Side-chain changes in a minibinder against a DUF6970 protein

The starting design is a helical minibinder of 89 residues that sits mainly against loops of its target, a DUF6970 domain-containing protein from Bacteroidota. However believable they look, all structures and binding effects here are computed, not measured.

Target sequence: MAALPKCIKNKIDSFKLKEAHERPQKVTEFTYNGKKVYYITMPCCDFYNEVYDENCNYLGAPDGGFTGKGDGKLPDFAKLATNEKVVWQPSK

Starting design: MEEVLRLVEELAESYVEAKRIPEEDVERIRREVSLEELKELRERLEPRAIEIYESGDVDAEGRKLIDVVRFLRRIIYIIKERRREEAAQ

Here is the predicted structure of the unmutated complex.
């Protein structure tokens, strides 16, 4: 696994224990406002796709949820996030 | 489609309480309903459920519809995942 913040690695380790329909599908690193952030893609349903900073502070969910519109805290994420890099996916 | 809706409504009630779909319910759905029928039903119901959800004015009928859509989203995902696993064997 690439060099990830310890708190992000710990989150990922907890994902691996979940059933497939409840397990995040991947974690993607972006650059957002000059800092690295971590976007967690959920598999389905009404889960938020949450974004965390390098210290695992919750920043918001740009999409997901029941309506797919996220939680409203990161309305500019799709426009401003760059340097997309997948840093974790479940094994096949 | 009316038969599919009745079955889904029945199973969604137990799902709301447990937040999980029991294995026997997954197996029953797989035996009695095609994936295409489930997707069609979800597509039919989802727009109204979203409208009710966004309104914030949710009566018992609206809550039932929202719960049915939640169930459909989860059961469709579960069945698709099982098909993918079976195809990989």
């Amino acid at each position: 696994m690439a060099a990830l913040p310890k708190c992000i690695k710990n989150k990922i380790d907890s994902f691996k224990l979940k059933e497939a329909h409840e397990r995040p599908q991947k974690v993607t690193e972006f650059t957002y406002n000059g800092k690295k952030v971590y976007y967690i893609t959920m598999p389905c349903c009404d889960f938020y796709n949450e974004v965390y900073d390098e210290n695992c502070n919750y920043l918001g969910a740009p999409d997901g949820g029941f309506t797919g519109k996220g939680d409203g805290k990161l309305p500019d994420f799709a426009k401003l996030a760059t340097n997309e890099k997948v840093v974790w996916q479940p094994s096949k | 489609m009316e038969e599919v809706l009745r079955l889904v409504e029945e199973l969604a009630e137990s799902y709301v309480e447990a937040k999980r779909i029991p294995e026997e319910d997954v197996e029953r759905i797989r035996r009695e309903v095609s994936l295409e029928e489930l997707k069609e039903l979800r597509e039919r119901l989802e727009p109204r459920a979203i409208e009710i959800y966004e309104s914030g004015d949710v009566d018992a009928e609206g809550r039932k519809l929202i719960d049915v859509v939640r169930f459909l989203r989860r059961i469709i995902y579960i069945i698709k995942e099982r098909r993918r696993e079976e195809a990989a064997q």

Residues belong to the binder unless marked as the target's. Target F66 is surrounded by A49, I50 and Y53 from helix 3 and I66, V69, R70 and R73 from helix 4. E54 forms a salt bridge with target K69, while R70 and R74 both pair with target D46. Farther along helix 4, Y77 rests on target H21, P43 and C44, and I78 meets target H21. Each variant is made from the incumbent, the best design so far, and its changes are carried forward only if it improves on that design.

Q: Do A49I, Y53V and R73V make this a weaker binder?

A: Yes, far weaker by prediction. All three original residues touch target F66, and R73 also hydrogen-bonds to its backbone. The variant cannot be placed reliably. Enlarging one wall of the pocket while shortening two others may spoil the fit, but no single change can be blamed.

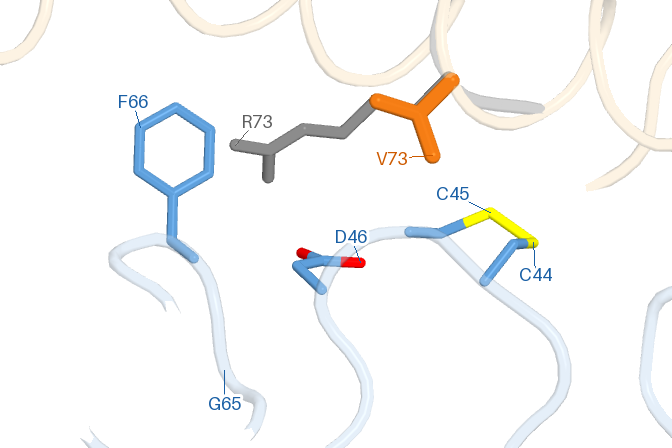
R73V, laid onto the earlier pose near target C45, D46 and F66, with the old side chain gray, the new one orange and target residues blue. Here and below, any dashes link polar atoms that lie close in one sampled model; the text goes by what most predictions agree on, which may be fewer bonds.

Q: Do I66L, R70Y and R73Q leave binding intact?

A: No, they are predicted to impair it. L66 and Q73 preserve the old contacts, but Y70 touches target D46 without a charge to pair with it. R74 also loses its bridge to that aspartate, and Y77 leaves target H21. The lost charge pairing is a plausible cause.

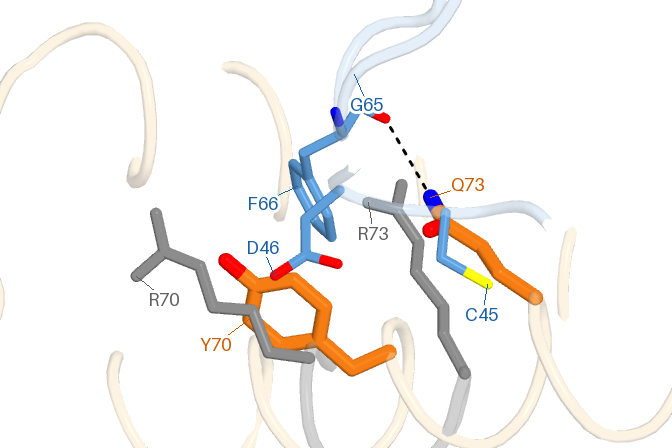
R73Q and R70Y beside target C45, D46 and F66.

Q: Where does the I29V variant land relative to the incumbent?

A: Above it in predicted binding, so V29 is carried forward. This helix 2 position loses one methyl group and has no lasting contact with the target in either form. The contacts do not explain the gain.

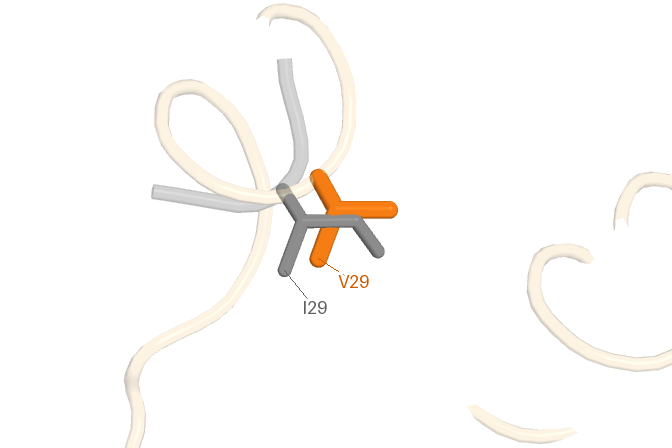
I29V, with no target residue near enough to draw.

Q: In deciding what to keep, should we expect the variant with S14H and Y15W to bind worse than the incumbent?

A: No, it is expected to bind better, and both changes stay. Neither helix 1 position engages the target before or after. Elsewhere, R73 adds a hydrogen bond to the backbone of target C45 and I78 recovers its original contact with target H21, so the benefit may be indirect.

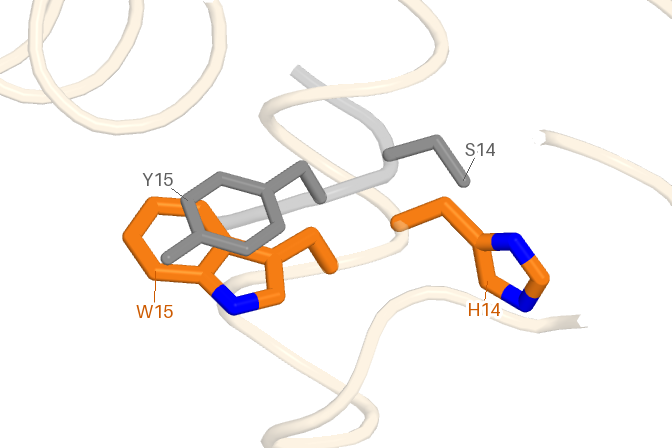
S14H and Y15W, with no target residue within drawing range.

Q: Do G56E and R73K weaken the binder?

A: Yes, predicted binding is much weaker. Loop position 56 stays off the interface. K73 retains the hydrogen bond to the backbone of target F66 but no longer nestles against that residue, and the bond to target C45 disappears. I78 also leaves target H21. A positive charge at 73 appears insufficient, although G56E may share the blame.

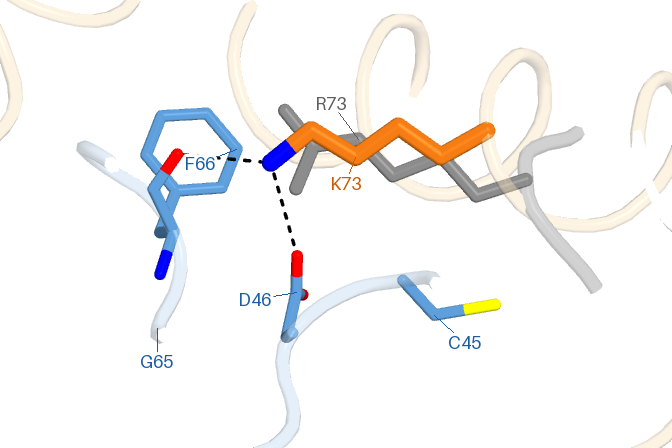
R73K near target C45, D46 and F66.

Q: Does E3R leave binding intact?

A: Yes, computed binding is essentially untouched. The charge reverses at a helix 1 site where neither side chain holds on to the target. With no gain, the incumbent keeps E3.

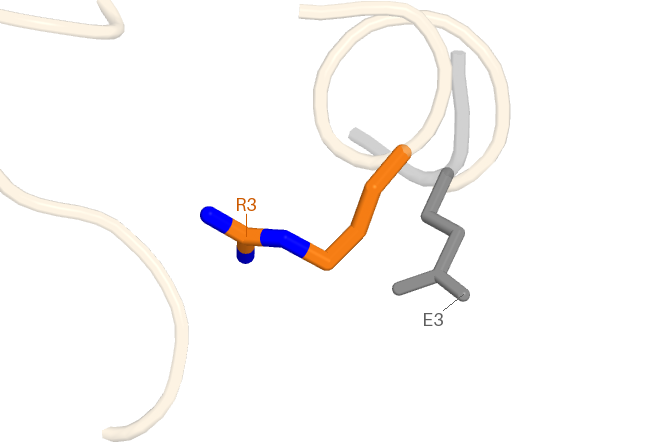
E3R, with no target residue close enough to show.

Q: Where does the Y77M variant stand against the incumbent?

A: Far below it in predicted binding. Y77 spans target A20, H21, P43 and C44, whereas methionine reaches only the last two. R73 also trades its hydrogen bond to target C45 for a salt bridge with target D46. This patch seems to need the breadth of a ring.

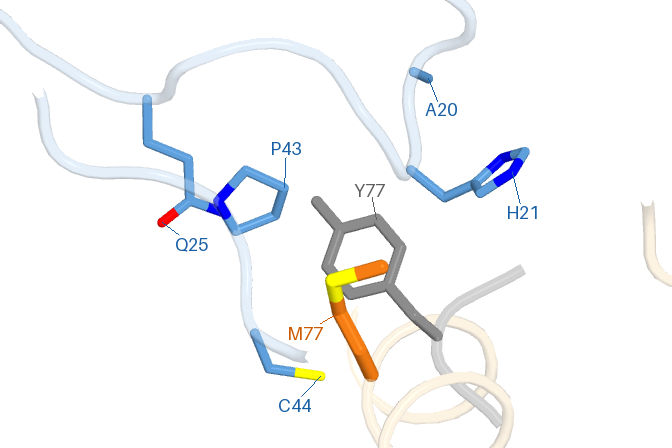
Y77M among target A20, H21, P43 and C44.

Q: Should the variant with R70Y and I78P bind worse than the incumbent?

A: Yes, the prediction is far worse. Target D46 loses its salt bridges to both position 70 and R74, and Y70 does not keep the contact with target F66. P78 still touches target H21, but proline lacks the backbone hydrogen a helix uses for bonding. Either change could be costly.

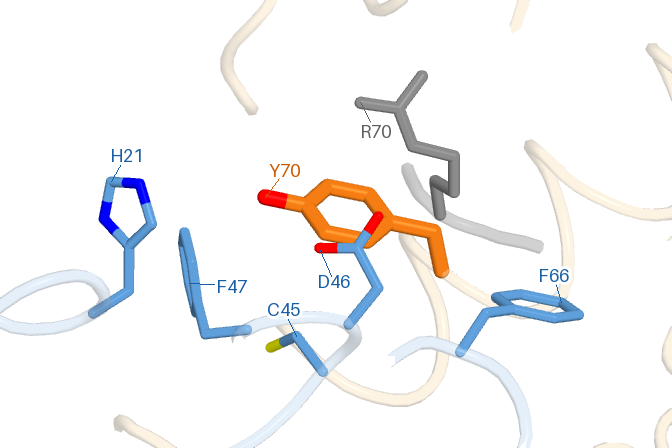
R70Y with target C45, D46, F47 and F66.

Q: Do A49W, E54H and R74K make the design a weaker binder?

A: Yes, much weaker as modelled, with no dependable placement on the target. In the incumbent, A49 touches target F66, E54 pairs with target K69 and R74 with target D46. Tryptophan may crowd the pocket while the other changes disturb the charge pairs.

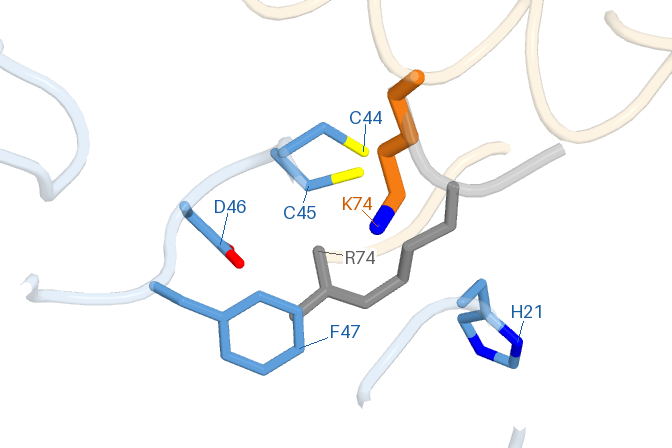
R74K near target H21, C45 and D46.

Q: Does binding survive R70Y and R73L intact?

A: No, it is predicted to suffer severely. The two arginines supply a salt bridge to target D46 and hydrogen bonds to the backbone of target C45 and F66. The variant has no trustworthy bound arrangement, so its contacts are unknown. R70Y has now featured in three losses, though never alone.

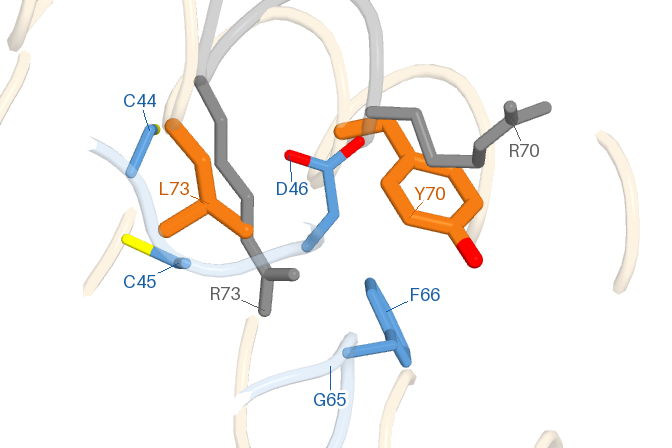
R73L and R70Y near target C45, D46 and F66.

Q: Where does the variant with Y77W and I78L land?

A: Below the incumbent in computed binding. W77 retains all four of tyrosine's target partners, while L78 only grazes target H21, against which isoleucine sits. The loss could reflect that looser contact or a poorer fit of the larger ring.

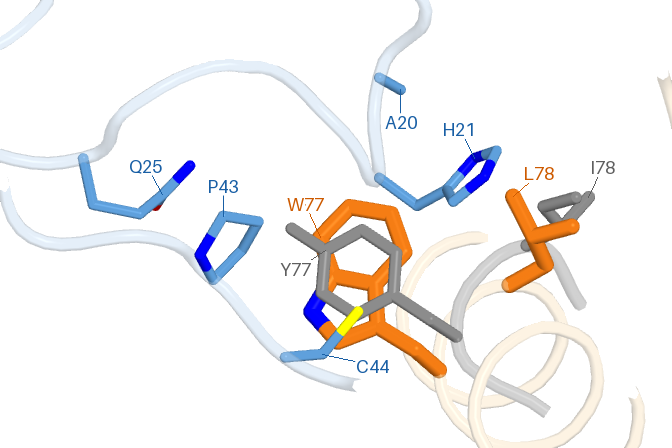
Y77W and I78L beside target A20, H21, P43 and C44.

Q: If we are choosing designs to keep, should the variant with E3R, P22R and R73M bind worse than the incumbent?

A: No, it is predicted to bind better, and all three changes are kept. Position 3 and loop position 22 remain off the interface. M73 gives up arginine's backbone hydrogen bonds but lies against target C45, D46 and F66. Flexible nonpolar packing may matter more here than those bonds. E3R alone is neutral in the earlier variant, but the effects of P22R and R73M cannot be separated.

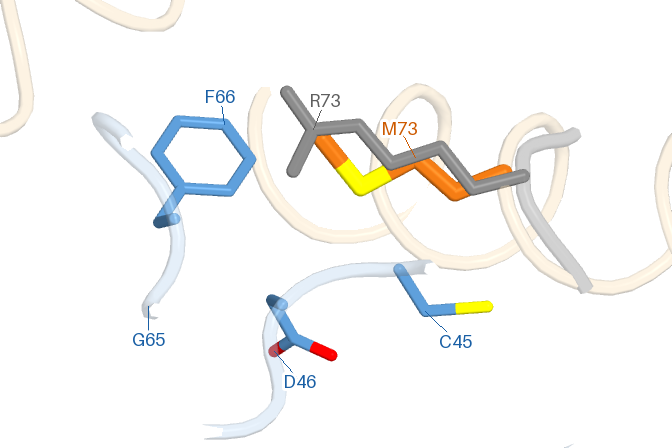
R73M beside target C45, D46 and F66.

Q: Do A49D and R74Y weaken binding?

A: Yes, greatly, by prediction, and no convincing complex emerges. Aspartate would put a charge against the ring of target F66. Tyrosine replaces an arginine that pairs with target D46 and touches target H21, C45 and F47. Either could account for the loss.

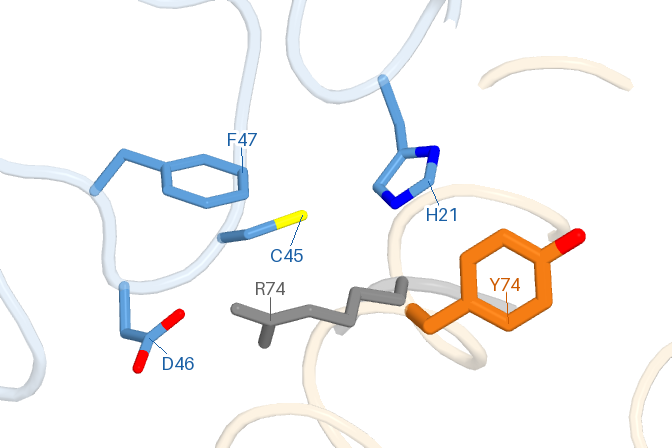
R74Y, overlaid on the earlier pose, with target H21, C45, D46 and F47.

Q: Do E54D and R74T leave binding intact?

A: No, modelled binding drops sharply, and the binder's position becomes uncertain. Aspartate keeps the charge of E54 with less reach toward target K69, and threonine cannot form the salt bridge to target D46. Both charge pairs may be lost together.

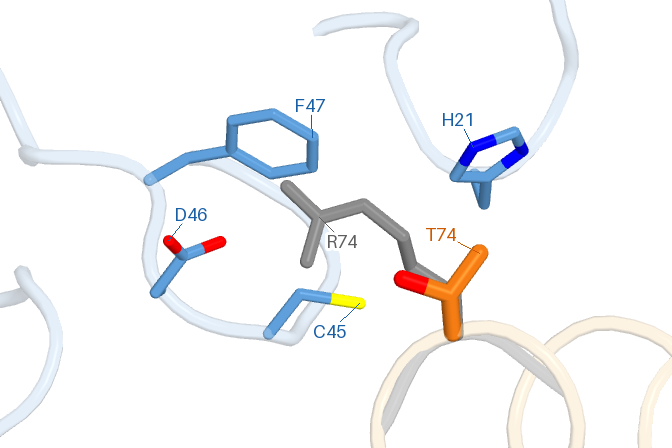
R74T, placed on the earlier pose, with target H21, C45, D46 and F47.

Q: Where does the variant with A49L, E54D and Y77F land relative to the incumbent?

A: Far below it, as predicted. L49 touches target F66, but I50 and V69 no longer do, suggesting that the extra bulk displaces them. D54 loses both target T67 and K69. F77 keeps the ring's contacts and adds target A20, which points suspicion toward helix 3.

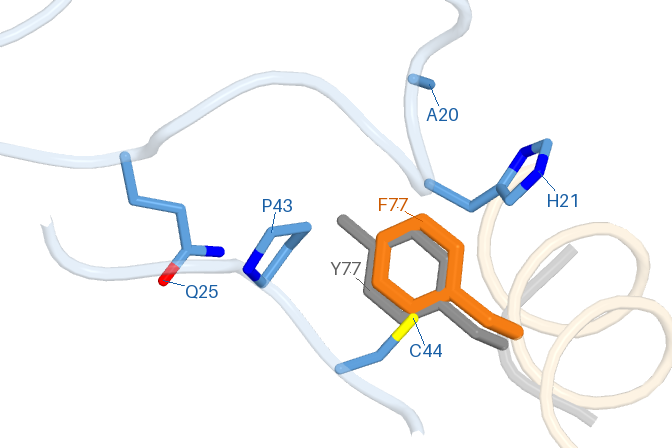
Y77F with target A20, H21, P43 and C44.

Q: Should we expect the variant with I66T, R70Q and Y77F to bind worse than the incumbent?

A: Yes, worse binding is expected. T66 still meets target F66, though with a smaller, more polar side chain, and Q70 replaces the salt bridge to target D46 with a hydrogen bond. F77 holds its patch, and R74 gains a bridge to target E22. The changes at 66 and 70 may outweigh that gain.

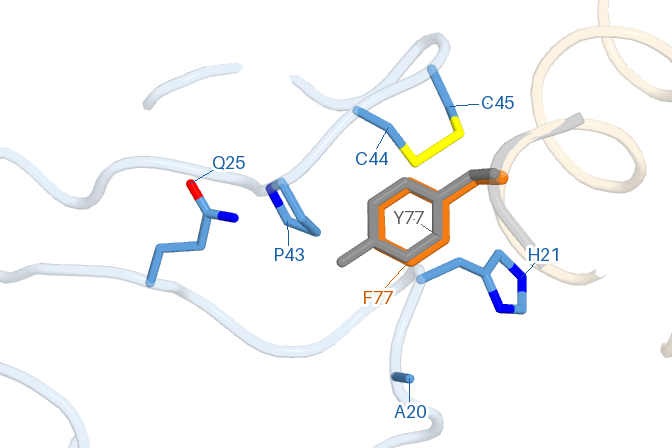
Y77F near target A20, H21, P43, C44 and C45.

Q: Do I50T, E54Q and I78M make this a weaker binder?

A: Yes, weaker in the prediction. T50 only brushes target F66 and T67, both of which isoleucine rests against. Neutral Q54 stays on target T67 but loses the bridge to target K69. M78 still meets target H21, so the helix 3 changes are the likelier cause.

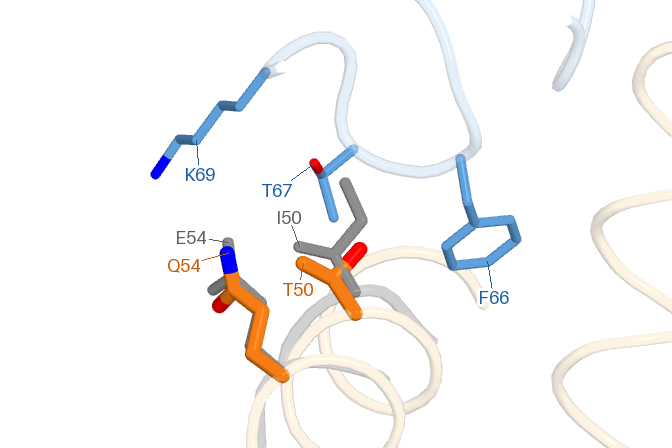
E54Q and I50T beside target F66, T67 and K69.

Q: Does I78T leave binding intact?

A: No, it impairs computed binding. Threonine loses isoleucine's contact with target H21. Because this is the only change, it suggests that nonpolar reach at this edge of the interface is useful.

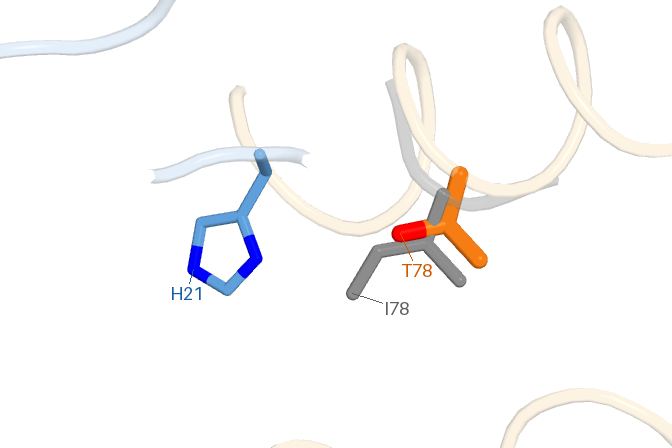
I78T next to target H21.

Q: Where does the M73E variant stand against the incumbent?

A: Far below it in predicted binding, with no reliable bound position. Methionine lies against target C45, D46 and F66. Glutamate would bring a negative charge beside an aspartate and a nonpolar ring, so repulsion and the cost of shedding water are likely reasons.

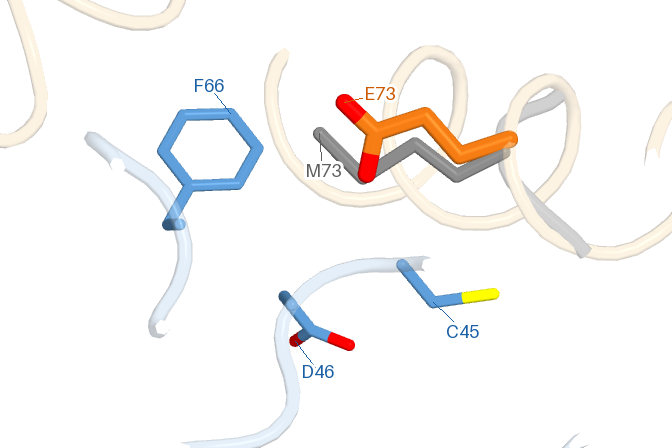
M73E, laid onto the earlier pose, with target C45, D46 and F66.

The best design overall carries E3R, S14H, Y15W, P22R, I29V and R73M. It is predicted to bind far better than the start, and its interface is modelled with confidence. Only R73M touches the target, so direct contacts leave part of the improvement unexplained.

Final design: MERVLRLVEELAEHWVEAKRIREEDVERVRREVSLEELKELRERLEPRAIEIYESGDVDAEGRKLIDVVRFLMRIIYIIKERRREEAAQ

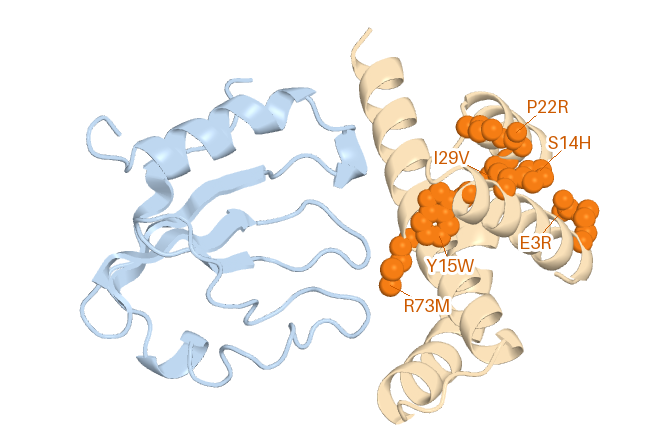
The final complex, with the target pale blue, the binder pale orange and side chains that differ from the start as orange spheres.

The predictions favor a snug, largely nonpolar pocket around target F66, with a small A49 and larger I50, Y53, I66 and V69. At 73 they favor a long side chain that lies against both target C45 and F66, with methionine in the best design. Beside the pocket, they favor arginines at 70 and 74 for target D46, and a glutamate at 54 long enough to reach target K69. Tyrosine at 77 and isoleucine at 78 cover the patch around target H21.

The clearest things to avoid, each seen as a single change, are a negative charge at 73, loss of the ring at 77 and a small polar residue at 78. Variants with several changes also argue, less directly, against bulk or charge at 49, a shorter or neutral residue at 54, replacing the arginine at 70 or 74, and proline in helix 4.